# A minibinder against a LytTR family DNA-binding protein

The target is a LytTR family transcriptional regulator DNA-binding domain-containing protein from Atopobiaceae.

Target sequence: MEVRVIEEKGRRSIAVRVLSAPGDGRAAALARRISLLDGRVSGYPAGGPERRLVALADIVLFEVAETRARMLLRSGEELESTLRLCEIETALEGSEFVRVSRQIIVNFALVRTIRPELAGRLTLRLENGCEVLVTRTYVSAIRRRLEMGDSYEKR

Starting binder: HVSEEEKRRFRERLRRAGEEAERRGLPPMEVEIAFDPGMSAERVRRERRRFARIFERVQREAQ

This is the structural model for those sequences.
């Protein structure tokens, strides 16, 4: 297997591409293995069959689009997933990714601020300026994560 | 975590695909790592090292 590193002006994130002849099943097998070993996920740019591997650290959030998930990258790029949001939640269990509503999973490593809201909800402000509402059903999981990460060492 | 069952499935899928690729005379695969030249040199070095380790592991598991 030959690996090349290339510079592409205008990229917002690191991408790994597996280039092969059409119908070469080795490419799909390799992409899946890389994803499992690296904590990366596969995504598809709109309108193309190209599979990209994206580092989890570069993903701001996943959100439901129709029946499948889309991912928003730190670069501002959107990619489509073949997985449903629940499948992504299961695959990323134990990571920095936390489900905050029926529609959204957030990369908690990229949260800048957390603000209480009425009715026991929370608003998360992400590094890209987006604000995401943590709905009541999901608040307890977020609070548990804050208590574990907000040790007395901060004081 | 990559289970032994997952490694076995990976090897089998790769073997089957490789046999088919030889029957079809397909060219070698290539992997590209693309980044914005504006990324810090430290981040680029870190990611290069990380992917080198991953690719070595992939190759070992394929055998």
């Amino acid at each position: 297997m030959e690996v090349r590193v290339i510079e592409e002006k205008g990229r917002r994130s690191i991408a790994v591409r597996v280039l092969s002849a059409p119908g070469d099943g080795r490419a799909a097998a390799l992409a899946r293995r890389i994803s499992l070993l690296d904590g990366r996920v596969s995504g598809y740019p709109a309108g193309g069959p190209e599979r990209r591997l994206v580092a989890l650290a570069d993903i701001v959030l996943f959100e439901v689009a129709e029946t499948r998930a889309r991912m928003l990258l730190r670069s501002g790029e959107e990619l489509e997933s073949t997985l449903r949001l629940c499948e992504i939640e299961t695959a990323l269990e134990g990571s920095e990714f936390v489900r905050v509503s029926r529609q959204i999973i957030v990369n908690f490593a990229l949260v800048r601020t957390i603000r209480p809201e009425l009715a026991g909800r929370l608003t998360l402000r992400l590094e890209n300026g987006c604000e995401v509402l943590v709905t009541r059903t999901y608040v307890s999981a977020i609070r548990r994560r804050l208590e574990m990460g907000d040790s007395y060492e901060k004081r | 975590h990559v289970s032994e069952e997952e490694k076995r499935r990976f090897r089998e899928r790769l073997r089957r695909a490789g046999e088919e690729a030889e029957r079809r005379g397909l060219p070698p695969m290539e992997v590209e790592i693309a980044f914005d030249p504006g990324m810090s040199a430290e981040r680029v070095r870190r990611e290069r090292r990380r992917f080198a380790r991953i690719f070595e592991r992939v190759q070992r598991e394929a055998q």

Every structure and outcome here comes from computation, not from measurement at the bench.

## The binder's second helix

The first mutant is R57Q, and the modelled interface improves. The arginine lay against target L37, whereas the glutamine only grazes target R33 and T90. The whole pose shifts, with binder F10 moving from target R33 to V5 and binder R11 settling on target V3 and V5. The gain may owe more to this reseating than to the glutamine's own contacts. R57Q becomes the template, the design on which further replacements are made.

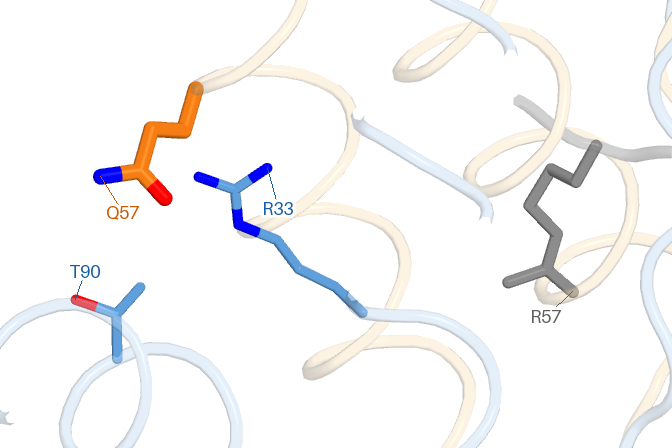
R57Q near target R33 and T90, with the old binder laid onto the new pose; the old side chain is gray, the new one orange and target residues blue. Each close-up shows one of several predicted models, with close polar atoms joined by dashes; some don't hold up in repeat predictions, and the text doesn't count them.

With F55H, computed binding goes down sharply. The phenylalanine rests on target M1 and L30, and with histidine the binder finds no reliable placement. A smaller, polar ring is probably a poor partner for these greasy side chains.

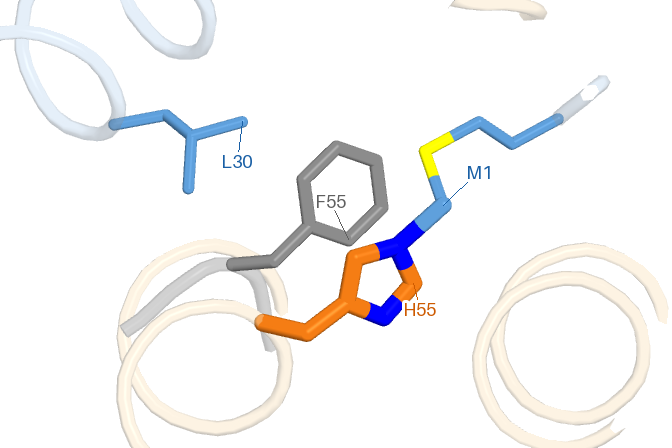
F55H with target M1 and L30.

## The strand and its neighbours

I33V leaves the modelled interface essentially unchanged. Valine keeps the backbone hydrogen bonds to target R4 and I6 and the contact with I14. Both residues are β-branched and suit a strand, so the extra carbon seems dispensable. The template keeps isoleucine.

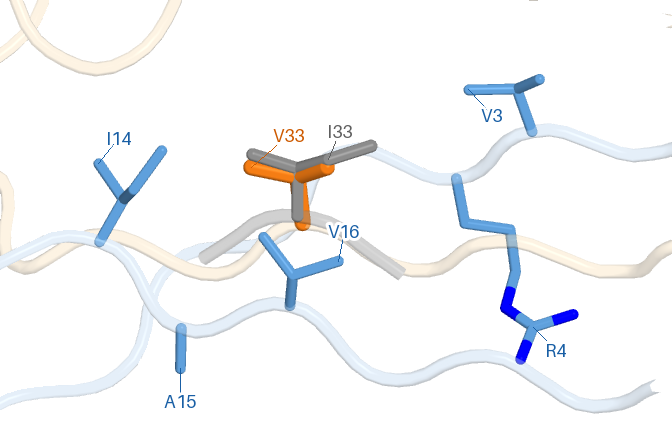
I33V among target V3, R4, I14, A15 and V16.

Computed binding goes up for K7R+F35Y. In the binder's first helix, the lysine only brushed target E7, while the arginine lies against target V5. The tyrosine preserves the ring's contacts with target V5, I6 and E7 and the backbone pairing with I6 and E8, and adds a hydrogen bond to E7. Either replacement could be responsible, and both enter the template.

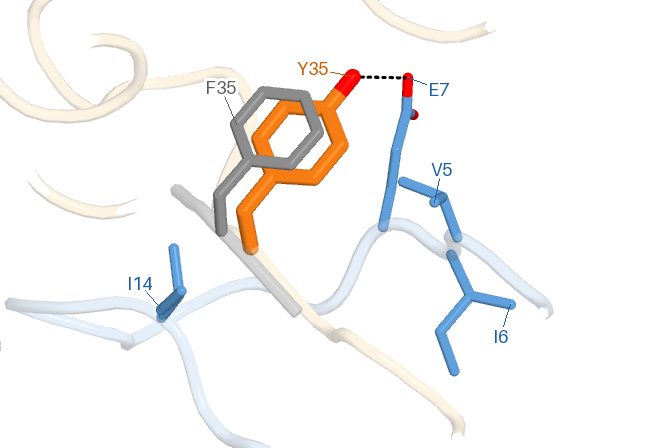
F35Y beside target V5, I6, E7 and I14.

Under V31N+A34M, the modelled interface deteriorates badly, and no dependable pose emerges. Binder V31 touches target M1 and pairs its backbone with E2 and R4; binder A34 fits against target I6 and E8 and pairs with A15. Asparagine is a poorer strand former, and methionine may overfill the alanine's space, but their effects cannot be separated.

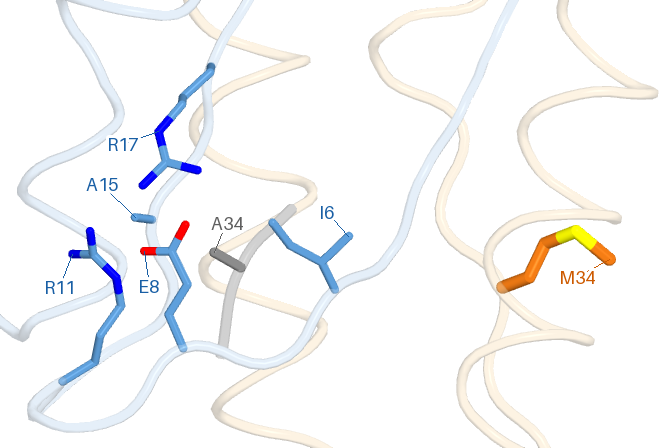
A34M, laid onto the earlier design's pose, with target I6, E8, R11, A15 and R17.

E32R+Y35G sends computed binding far down, again without a settled pose. Binder E32 forms salt bridges with target R4 and R17, so arginine would put a positive charge among positive charges. Glycine removes the ring lying along target V5, I6 and E7 and loosens the strand. Either could plausibly account for the loss.

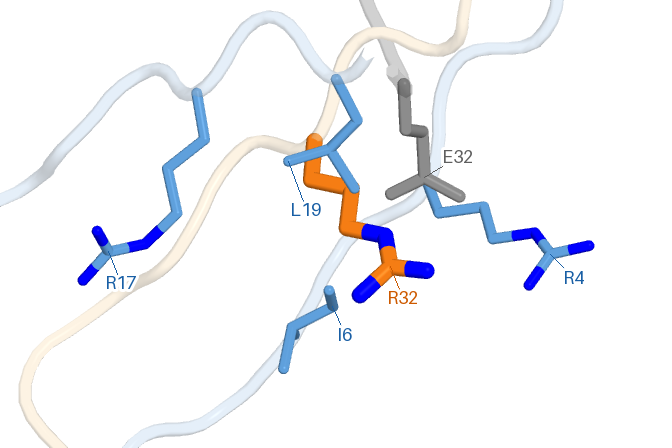
E32R with target R4, I6, R17 and L19.

For P28M, the modelled interface deteriorates severely. The proline hardly reaches target M1, so its contacts do not explain why the mutant cannot be placed with confidence. Its rigid ring may shape the loop leading into the binder's strand.

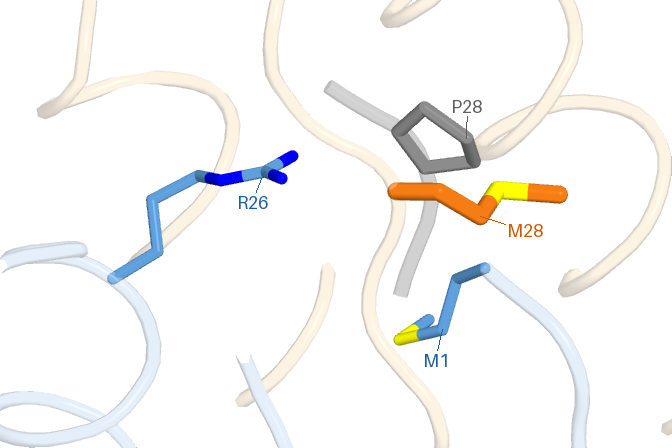
P28M near target M1 and R26.

## Along the two helices

With E47Q, computed binding goes up. Glutamine retains the glutamate's contacts with target S13, I14 and L37 and its hydrogen bond to the I14 backbone. What disappears is a negative charge close to target D38, so relief of repulsion is the likely explanation. Binder Q57 also gains a hydrogen bond to target R33. The template takes on E47Q.

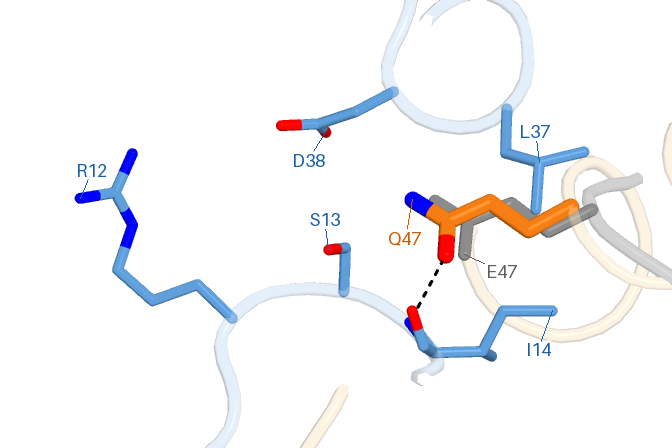
E47Q among target R12, S13, I14, L37 and D38.

Q59M makes no appreciable difference to computed binding. A hydrogen bond to target R26 gives way to packing against the same residue, and binder E61 loses its salt bridge to target R33. The exchanges appear to balance, and glutamine stays.

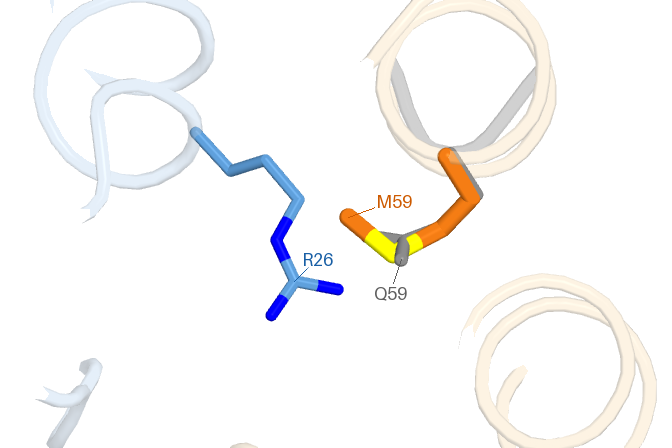
Q59M beside target R26.

The modelled interface deteriorates greatly with F10N. The phenylalanine covers target V5, but asparagine makes no lasting contact. Binder R7 also leaves target V5, and binder R11 leaves V3 and V5, suggesting that the ring holds this stretch of the first helix against the target's strand.

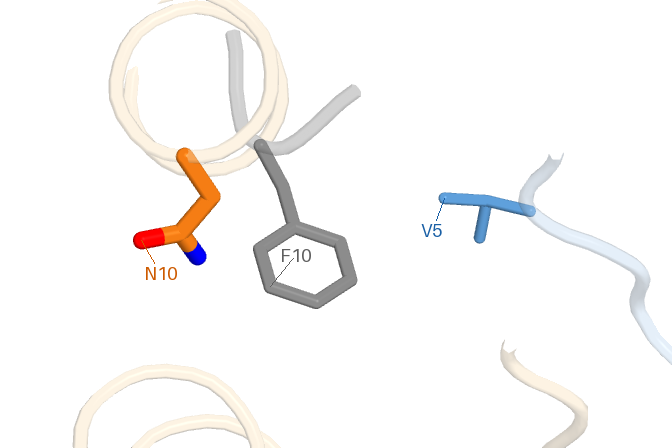
F10N with target V5.

In the R48P+F51L mutant, computed binding goes down a long way. Binder R48 has only glancing contact with target V5 and I14, but proline within a helix tends to distort it. At position 51, leucine still meets target V16, I34 and L37 but loses the phenylalanine's reach to L30. Binder R7 and R11 lose packing as well. A bent helix, a less well filled hydrophobic patch, or both could be the cause.

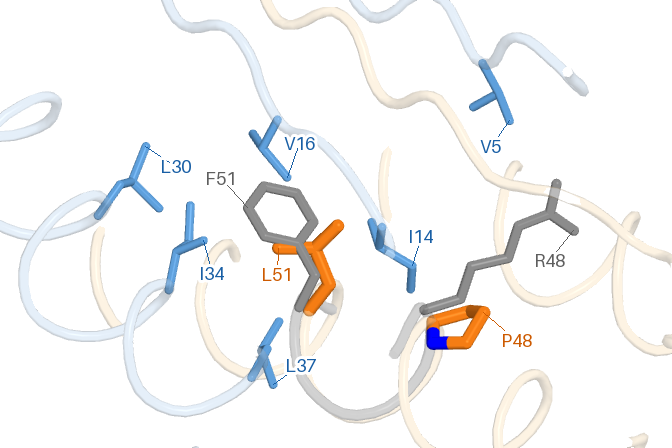
F51L and R48P with target V5, I14, V16, L30, I34 and L37.

## The start of the strand and the flanking helices

With M29L+Q47Y, the modelled interface deteriorates. Leucine keeps the backbone pairing with target E2 and the contacts with S20 and R26, but lets go of M1. Tyrosine picks up target V16 while giving up S13 and the hydrogen bond to the I14 backbone. That bond, which glutamate and glutamine both make, may matter, though this pair cannot establish it.

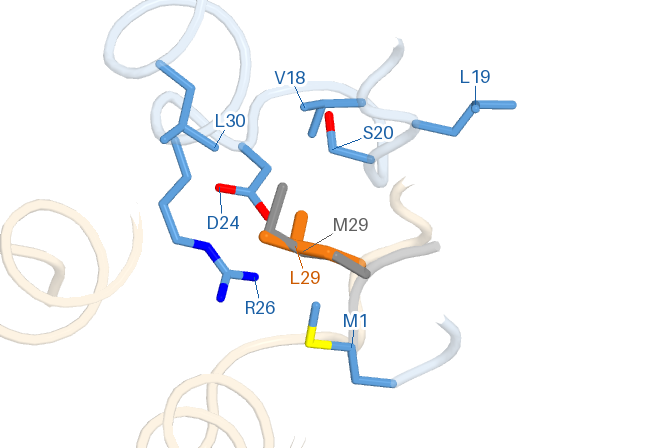
M29L among target M1, V18, L19, S20, D24, R26 and L30.

Computed binding holds steady for R11K. Lysine lies on target V3 and V5 as arginine does, presumably through the aliphatic stem they share. The template is unchanged.

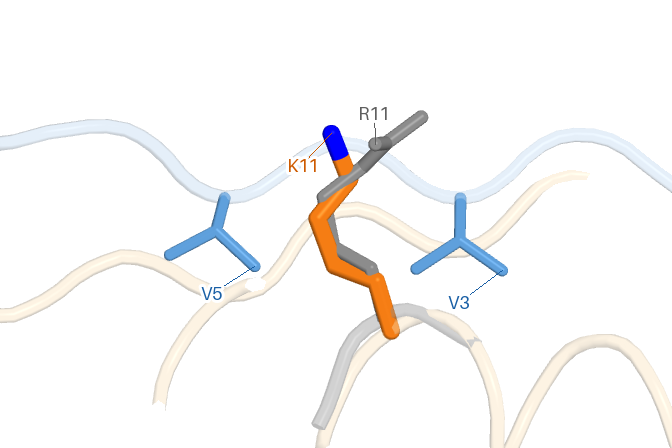
R11K against target V3 and V5.

M29F also leaves the modelled interface about level. The ring keeps the methionine's contacts and extends to target V18, D24 and L30. There is apparently room for it, but wider contact brings no clear predicted gain, and methionine remains.

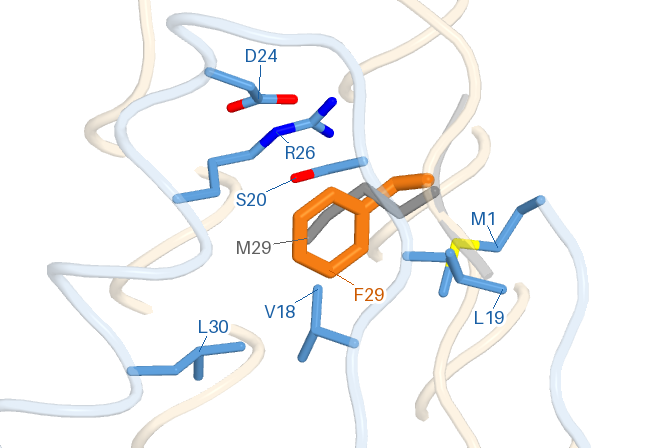
M29F among target M1, V18, L19, S20, D24, R26 and L30.

After R11L, computed binding is much the same. Leucine covers target V3 and V5 and also touches R4. Taken with the lysine result, this suggests that position 11 supplies nonpolar surface and that its charge matters little. Leucine is not carried forward.

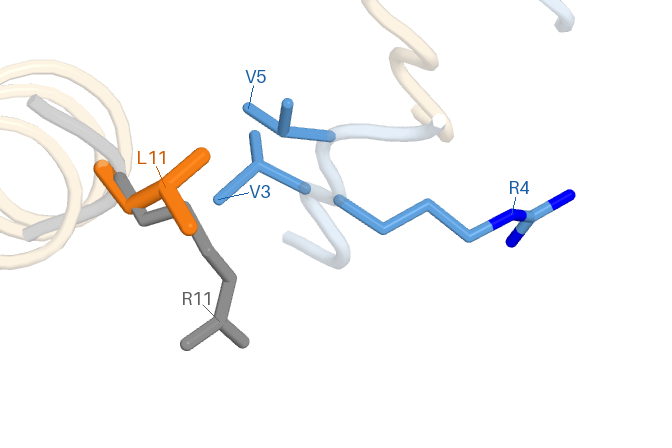
R11L against target V3, R4 and V5.

R48L has no clear effect on the modelled interface and is not retained. Leucine only skims target I14, and small contact changes around binder R7, Y35 and D36 seem to even out. Because the arginine is dispensable here, the earlier loss with R48P+F51L more likely came from proline itself or from the smaller residue at position 51.

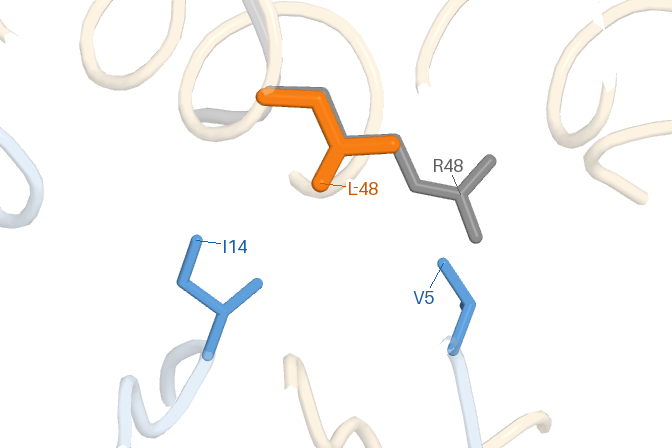
R48L near target V5 and I14.

## The whole interface

The best design carries K7R+F35Y+E47Q+R57Q. Its predicted binding is far better than that of the starting binder, and its interface is modelled with confidence.

Final binder: HVSEEERRRFRERLRRAGEEAERRGLPPMEVEIAYDPGMSAERVRRQRRRFARIFEQVQREAQ

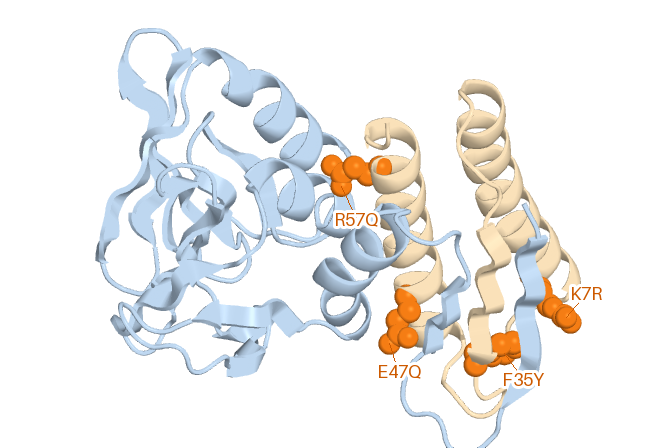
The final complex, with the target pale blue, the binder pale orange and side chains that differ from the start as orange spheres.

The predictions favor a binder strand, residues 29–35, that pairs with target E2–E8 on one side and A15–L19 on the other. Along it they favor β-branched residues at 31 and 33, an acid at 32 facing target R4 and R17, a small residue at 34 and an aromatic ring at 35. Support for positions 31, 32, 34 and 35 comes from contacts and paired replacements, and the Y35 hydrogen bond to target E7 is absent from the final model.

Around the strand, they favor phenylalanine at 10 over target V5, at 55 against target M1 and L30, and probably at 51 among target V16, L30, I34 and L37. Glutamine suits position 47, where it bonds to the target backbone without repelling D38, and position 57, where it ends up hydrogen bonding to target R33 and T90. Proline is best kept at 28, while positions 11, 29, 33, 48 and 59 allow some variation.

The changes to avoid are polar residues at 10 or 55, a negative charge near target D38 and, less certainly, a positive charge at 32, glycine in the strand or proline within the second helix.